Nanobody mutations against a minor capsid protein

The starting design is a nanobody that sits on loops and nearby strands of its target, a minor capsid protein.

Target sequence: MAFAILRHSKRGALMNNLMIHSCTYEAPATSDRDGNKTYGAPVELQRVRVVMELATVRNNEGEAKNDVGTLYYTPFVSSPQIIPEELARVTWQGKTYTIRKVYPCYTQGGEVVHHYEAALV

Starting nanobody: QVQLQESGGGLVQAGGSLRLSCAGSGRTSSLLAMAWFRQAPGKEREFVSSINLFNDDTVYRDSVKGRFTIARDNAANAVYLQMNSLKPEDTAVYYCAAMSNFFEFDYWGQGTQVTVSS

Backbone model:
Amino acid sequence: MAFAILRHSKRGALMNNLMIHSCTYEAPATSDRDGNKTYGAPVELQRVRVVMELATVRNNEGEAKNDVGTLYYTPFVSSPQIIPEELARVTWQGKTYTIRKVYPCYTQGGEVVHHYEAALV
Amino acid sequence: QVQLQESGGGLVQAGGSLRLSCAGSGRTSSLLAMAWFRQAPGKEREFVSSINLFNDDTVYRDSVKGRFTIARDNAANAVYLQMNSLKPEDTAVYYCAAMSNFFEFDYWGQGTQVTVSS
């Protein structure tokens, strides 16, 4: 994929080496009175990280066994400011995924979220 | 490599104001965010505020929202924390920190003491 192609320009090399991904995020669908389901308006998330895994990893609790990757979002660096939500839709590199579960990781002191890990299926 | 130097700490009466500054030197173009943390005696270090160096988005802990403002000073290549309506519970050593790695603040200053008297 093009991300593996290193750019020799100072800006291009920083973007490729610093993990900075972008993806489309759509808040979980809601139903109207007629039962039609509509996802939230598409939002382009900047400066996130998407890590894709082979979906063969099992755990003792069965969680993650169907997960195909993880979206990492931090309010310190990522934009715009959102809170990732379960059942939201994420499009990355032309493929669409659903967020199965969101794990907040807090700063010391426990009050401010350092980042979110969103499991993708 | 990045070095961070805080300034602006001191003694102030409750209700007063202070402005902390953090100057970065070295390879600062690799930084993603800068932040202020604080540590009171006998307590864990805690997050205060951060600024995203790409778009100036800010994050604040709830207890300082509306009283503290973080901003960049591009002319001075510095980040500052304007602290208003100070309370005795704001007394702490304040640390400037920077994130060059997506998941951690990996550069830290030496800290500056802020003391708020009643």
């Amino acid at each position: 994929m093009a991300f593996a192609i290193l750019r020799h320009s100072k800006r291009g090399a920083l973007m490729n080496n610093l993990m900075i991904h972008s993806c489309t995020y759509e808040a979980p669908a809601t139903s109207d009175r007629d039962g039609n389901k509509t996802y939230g308006a598409p939002v382009e998330l900047q400066r996130v990280r998407v890590v894709m895994e082979l979906a063969t990893v099992r755990n003792n609790e069965g969680e993650a066994k169907n997960d195909v990757g993880t979206l990492y979002y931090t309010p310190f660096v990522s934009s715009p400011q959102i809170i990732p939500e379960e059942l939201a839709r994420v499009t990355w590199q032309g493929k669409t995924y659903t967020i199965r579960k969101v794990y907040p990781c807090y700063t010391q002191g426990g009050e401010v979220v350092h980042h979110y890990e969103a499991a993708l299926v | 490599q990045v070095q961070l130097q805080e300034s602006g700490g001191g003694l102030v009466q409750a209700g007063g104001s202070l402005r902390l500054s953090c100057a970065g030197s070295g390879r600062t173009s690799s930084l993603l965010a800068m932040a202020w943390f604080r540590q009171a005696p006998g307590k864990e270090r805690e997050f205060v505020s951060s600024i995203n160096l790409f778009n100036d988005d800010t994050v604040y802990r709830d207890s300082v929202k509306g009283r503290f403002t973080i901003a960049r000073d591009n002319a001075a290549n510095a980040v500052y924390l304007q602290m208003n309506s100070l309370k005795p519970e704001d007394t702490a050593v304040y640390y400037c920190a920077a994130m060059s790695n997506f998941f951690e603040f990996d550069y830290w200053g030496q800290g500056t003491q802020v003391t708020v008297s009643s």

Every structure and effect on binding here comes from computation, not experiment. Residues are numbered sequentially along each chain, without an antibody numbering scheme.

The binder surrounds target Phe76 with framework Phe47, CDR2 residues Ser50 and Val59, and CDR3 residues Met99 and Phe105. Its Leu32, Asn52 and Phe54 meet target Val77, its Phe102 and Phe103 cover neighbouring surface, and its Arg61 forms a salt bridge with target Glu111. Each design mutates the best binder so far, called the incumbent, and is compared with it.

1. Is E104R likely to make the binder stickier toward the target? No, likely far less sticky. Glu104 in CDR3 only grazes target His114, and with arginine the binder has no reliable placement. The charge reversal may matter, but so light a contact does not explain the loss.

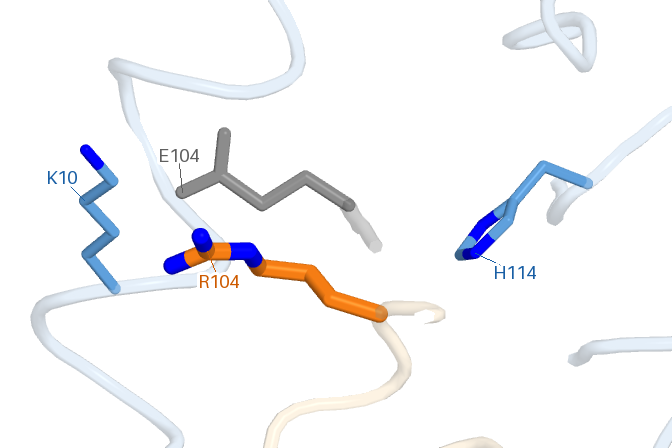
E104R near target Lys10 and His114, with the old side chain gray, the new one orange and target residues blue. Dashes in these pictures mark polar contacts in a single prediction; the text goes by what most predictions agree on, which may be fewer bonds.

2. What does F105L do to the binder's predicted affinity? It lowers it sharply. Binder Phe105 rests against target Phe76, whereas the leucine variant cannot be placed with confidence. A smaller, nonaromatic side chain probably supports the target's ring less well.

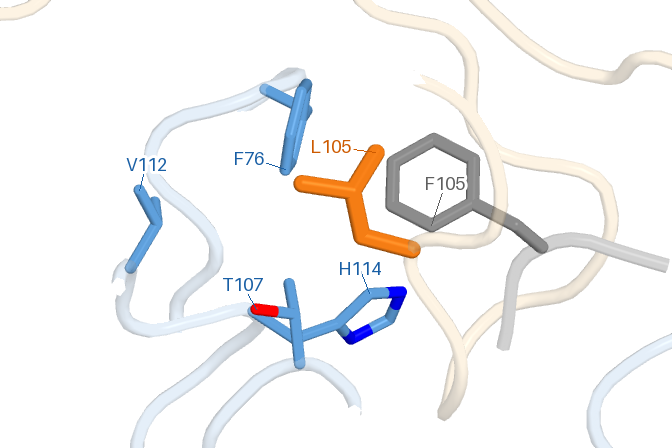
F105L beside target Phe76, Thr107, Val112 and His114.

3. Is the L32F, S100R, F103W variant predicted to be affinity-enhancing, affinity-reducing or neutral? Strongly affinity-reducing. Binder Leu32 touches target Val77, binder Ser100 has no steady partner, and binder Phe103 lies against target Tyr72, His114 and His115. Enlarging all three leaves the pose uncertain, perhaps through crowding.

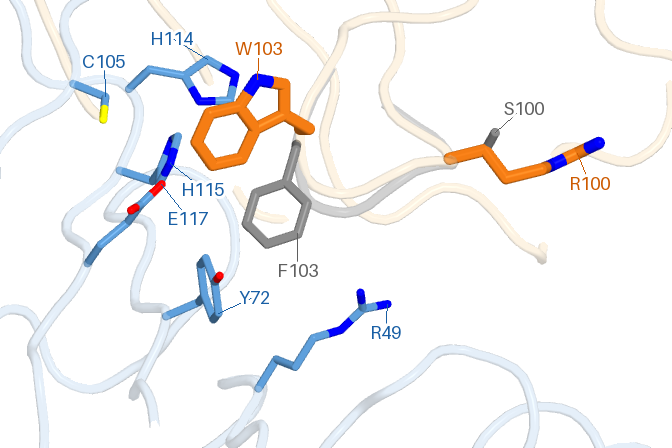
F103W and S100R overlaid on the incumbent's pose, near target Tyr72, His114 and His115.

4. True or false: the S50H variant and the incumbent bind about equally? False; the variant is predicted to bind far worse. Ser50 in CDR2 sits against target Phe76, and histidine yields no dependable pose. There may be no room for a ring here.

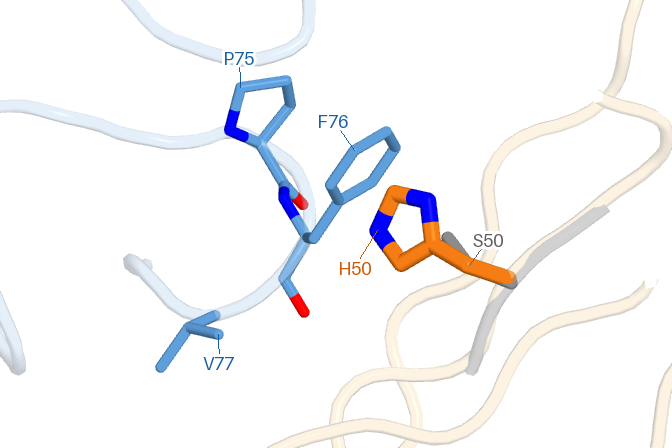
S50H overlaid on the incumbent's pose, beside target Pro75, Phe76 and Val77.

5. Is the F102K variant worse at binding than the incumbent? Yes, it is predicted to be worse. Binder Phe102 contacts target Met19, Val48 and Thr74, while the lysine variant's position is unresolved. A charge plausibly suits this largely nonpolar patch poorly.

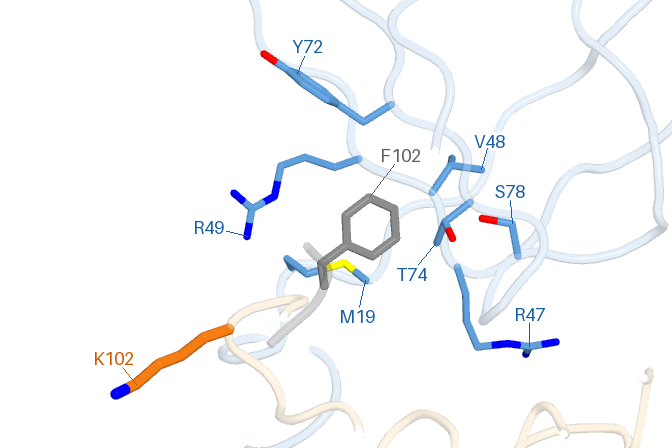
F102K overlaid on the incumbent's pose, near target Met19, Val48 and Thr74.

6. Does F54M bring about stronger binding than the incumbent's? No, modelled binding weakens. Phe54 in CDR2 reaches both Arg47 and Val77 of the target, but methionine keeps only Arg47. Losing a nonpolar contact with nothing gained in return may account for the drop.

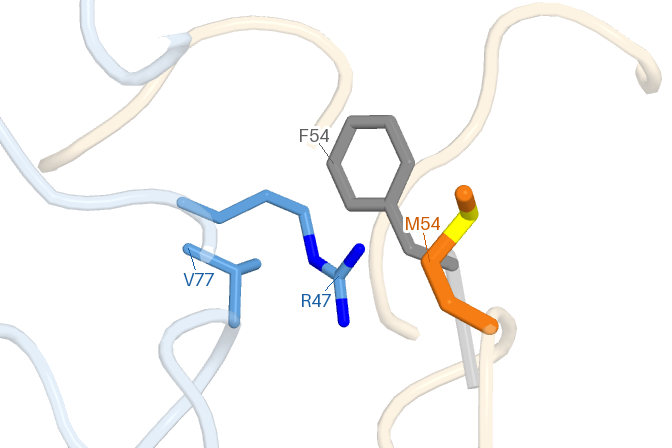
F54M beside target Arg47 and Val77.

7. Are L32F, F54I and V59T together likely to make the binder stickier? No, likely much less sticky. Binder Leu32 and Phe54 both touch target Val77, and binder Val59 covers target Pro75 and Phe76. The variant finds no clear seat. Threonine brings a hydroxyl to a nonpolar contact, but its effect cannot be separated from the others.

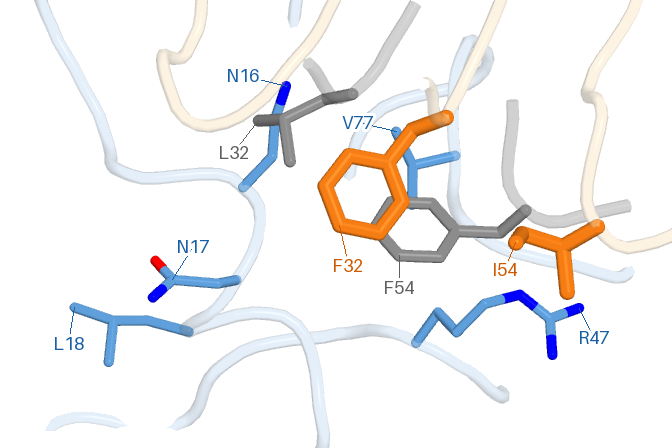
L32F and F54I with target Asn17, Leu18, Arg47 and Val77.

8. What do N52L, M99S and F103Y do to predicted affinity? They lower it greatly, and the pose becomes unreliable. Leucine cannot make binder Asn52's hydrogen bond to the backbone of target Val77, serine offers target Phe76 less surface than methionine does, and tyrosine adds a hydroxyl near target Tyr72. Any of these could contribute.

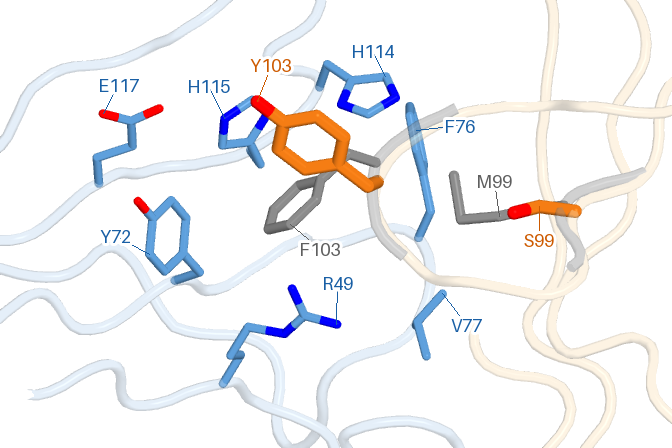
F103Y and M99S overlaid on the incumbent's pose, near target Tyr72, Phe76 and His114.

9. Should D57S be classed as affinity-enhancing, affinity-reducing or neutral? Affinity-reducing, by prediction. Asp57 in CDR2 merely brushes target Ser79 and Gln81, and the serine variant has no trustworthy placement. These contacts leave the result unexplained.

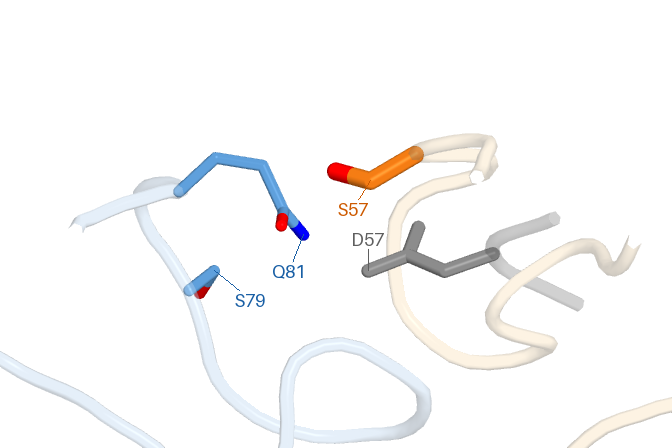
D57S beside target Ser79 and Gln81.

10. True or false: the S30R variant binds about as well as the incumbent? False; its computed binding is far worse. Ser30 in CDR1 makes no lasting contact with the target, yet arginine leaves the pose in doubt. No lost contact accounts for this.

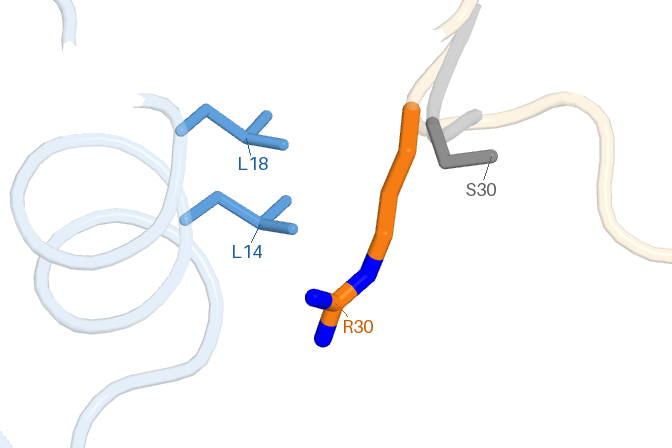
S30R overlaid on the incumbent's pose, near target Leu14 and Leu18.

11. Is the variant with F103Y alone worse at binding than the incumbent? Yes, much worse in the model. Binder Phe103 nestles against target Tyr72, His114 and His115, with a backbone hydrogen bond to His114. One added hydroxyl makes the placement uncertain, suggesting little tolerance for extra length or polarity.

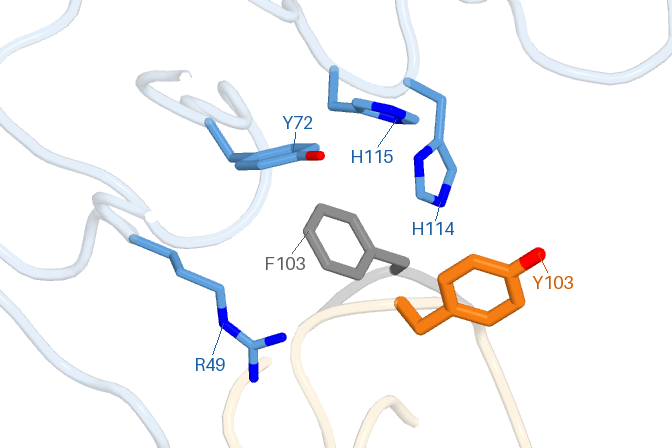
F103Y overlaid on the incumbent's pose, among target Arg49, Tyr72, His114 and His115.

12. Do L32W, F54I and F102N bring about stronger binding? Yes, stronger binding is predicted, and this design becomes the incumbent. The pose shifts, and binder Trp32 spans target Met19, Arg47 and Val77, where leucine reached only Val77. Binder Ile54 retains target Arg47 but not Val77, while binder Asn102 gives up phenylalanine's packing and skims target Asn17, Leu18 and Met19. Elsewhere, binder Asn101 gains a backbone-to-backbone hydrogen bond with target Met19, and binder Asn52 loses its packing against target Val77. Tryptophan's broad ring may take over the covering of Met19, but no single mutation can be credited.

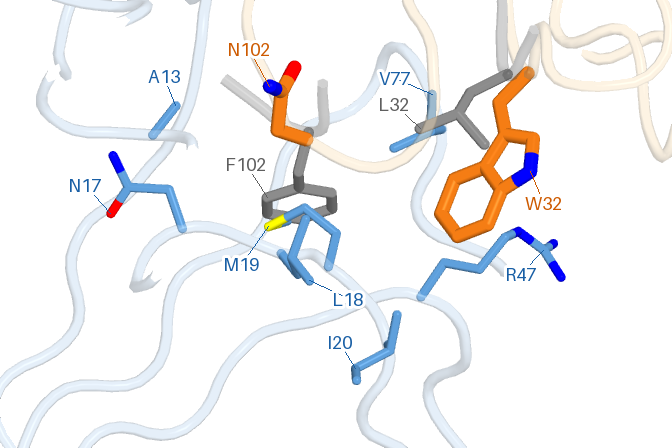
F102N and L32W near target Asn17, Met19, Arg47 and Val77, with the old binder overlaid on the new pose.

13. Is F103M likely to make the binder stickier? Yes, likely stickier, so it joins the incumbent. Binder Met103 loses phenylalanine's contact with target Thr74 but keeps Met19, Tyr72, His114 and His115, including the hydrogen bond to His114. It adds a backbone-to-backbone hydrogen bond with target Asn17, against which binder Asn102 now settles. A flexible, nonpolar side chain may fill the site while letting the two backbones approach.

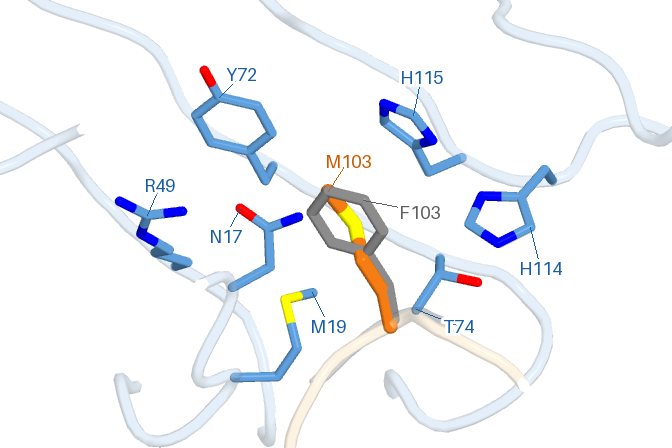
F103M among target Asn17, Met19, Tyr72, His114 and His115.

14. What do V59P, M99L and N102Y do to computed affinity? They lower it steeply. In a different pose, binder Pro59 loses valine's hold on target Pro75 and Phe76 and only grazes Val112. Binder Leu99 keeps target Phe76 but trades Val77 for Thr107. Binder Tyr102 leaves target Asn17 for Ala13 and a backbone hydrogen bond to His114. The new contacts apparently fail to compensate.

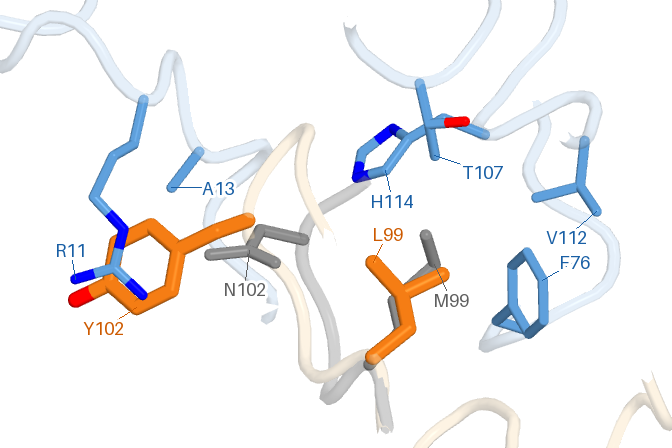
N102Y and M99L near target Ala13, Phe76, Thr107 and His114, with the old binder overlaid on the new pose.

15. Is M103Q expected to be affinity-enhancing, affinity-reducing or neutral? Strongly affinity-reducing. Binder Met103 lies against target Met19, Tyr72, His114 and His115, and glutamine gives no convincing pose. Since glutamine is similarly long and flexible, its polar amide is the likely problem.

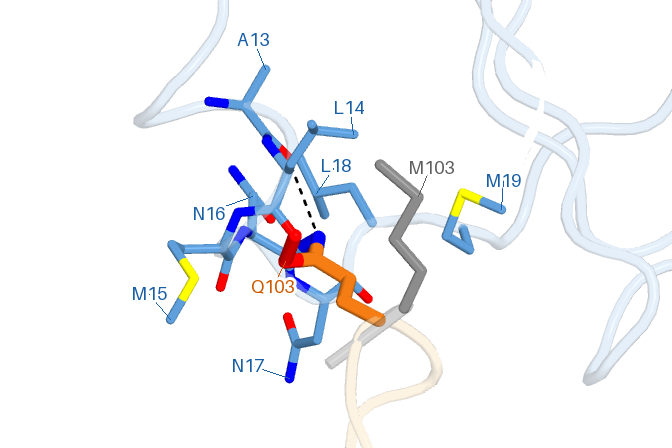
M103Q beside the target stretch from Ala13 to Met19.

16. True or false: the D57N, N102F, M103F variant and the incumbent bind about equally? False; the variant is predicted to bind far worse, and its placement is unclear. Binder Asp57, which now hydrogen-bonds to target Gln81, loses its charge, and both binder residues touching target Asn17 revert to phenylalanine. Undoing F103M probably explains part of the loss.

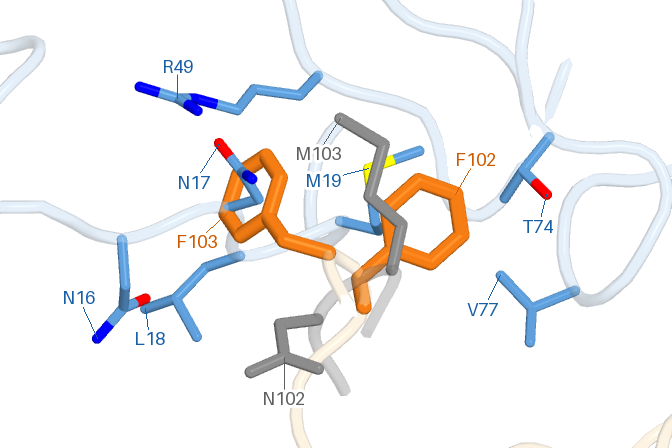
M103F and N102F overlaid on the incumbent's pose, near target Asn17, Met19 and Thr74.

17. Is the W32L, N102F, M103F variant worse at binding than the incumbent? Yes, it is modelled as far worse. The pose shifts, and binder Leu32 keeps only target Val77. Both phenylalanines meet target Met15 instead of Asn17, and binder Asn101 loses its bond to target Met19. Only F54I remains of the adopted mutations, so it does not sustain the incumbent's advantage alone.

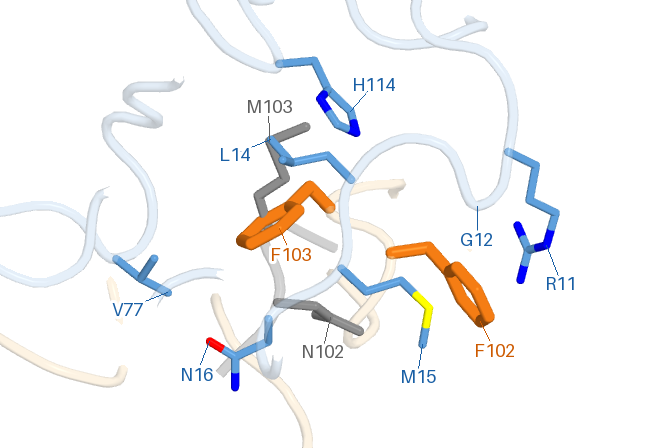
M103F and N102F near target Met15, Val77 and His114.

18. Do I54Y, D57E and M99F bring about stronger binding? No, predicted binding weakens greatly. In the incumbent, Ile54 meets target Arg47, Asp57 meets target Gln81, and Met99 meets target Phe76 and Val77. All three replacements are larger and no firm pose emerges, so crowding is a possible cause.

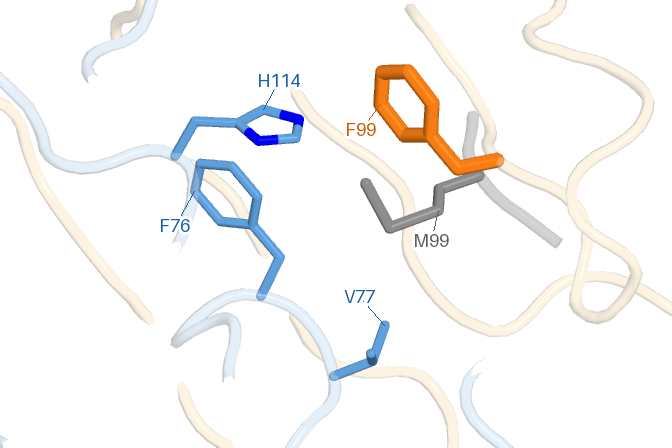
M99F overlaid on the incumbent's pose, beside target Phe76, Val77 and His114.

19. Are S50A, I54V and N102S likely to make the binder stickier? No, likely far less sticky. The smaller side chains still touch target Phe76, Arg47 and Asn17, respectively. However, binder Asp57 stops resting against target Gln81, and binder Val59 loses target Pro75. Trimming all three may loosen the fit beyond the mutated sites.

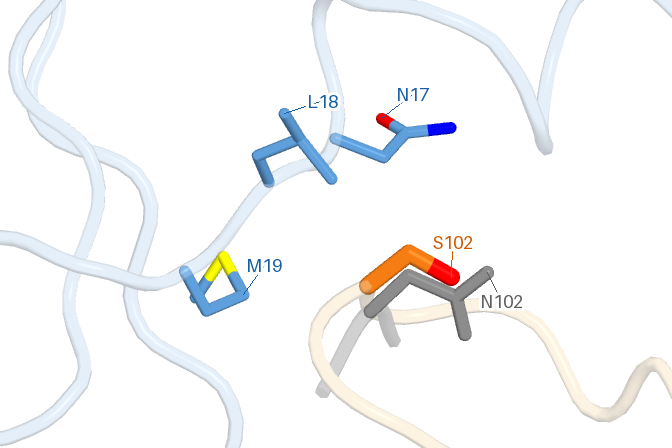
N102S beside target Asn17, Leu18 and Met19.

The best overall is design 13, which carries L32W, F54I, F102N and F103M. Its interface is confidently modelled, and it is predicted to bind far better than the starting nanobody.

Final nanobody: QVQLQESGGGLVQAGGSLRLSCAGSGRTSSLWAMAWFRQAPGKEREFVSSINLINDDTVYRDSVKGRFTIARDNAANAVYLQMNSLKPEDTAVYYCAAMSNNMEFDYWGQGTQVTVSS

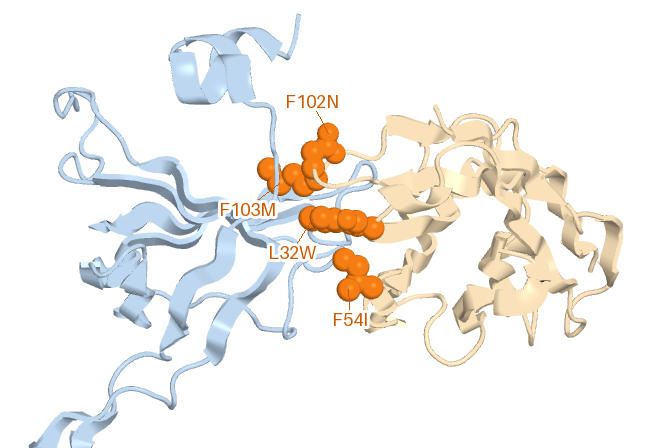
The whole final complex, with the target pale blue, the binder pale orange and the side chains that differ from the start as orange spheres.

Against this target, the predictions favor a close, mostly nonpolar enclosure of target Phe76, built from binder Phe47, Ser50, Val59, Met99 and Phe105. Single mutations support a small residue at binder position 50 and an aromatic ring at 105. Around this core, binder Asn52 and Asp57 hydrogen-bond to target Val77 and Gln81, and binder Arg61 pairs with target Glu111.

They also favor engaging the target loop from Asn17 to Met19 through backbone hydrogen bonds from CDR3. Flexible, nonpolar methionine is the best of the residues tried at binder position 103. Broad Trp32, branched Ile54 and polar Asn102 are supported as a set within the binder, with their separate shares unknown.

The predictions argue against tyrosine or glutamine at binder position 103, added bulk at 50, serine in place of aspartate at 57, and positive charges at 30, 102 or 104. Even binder positions with little direct contact cannot be assumed free to change.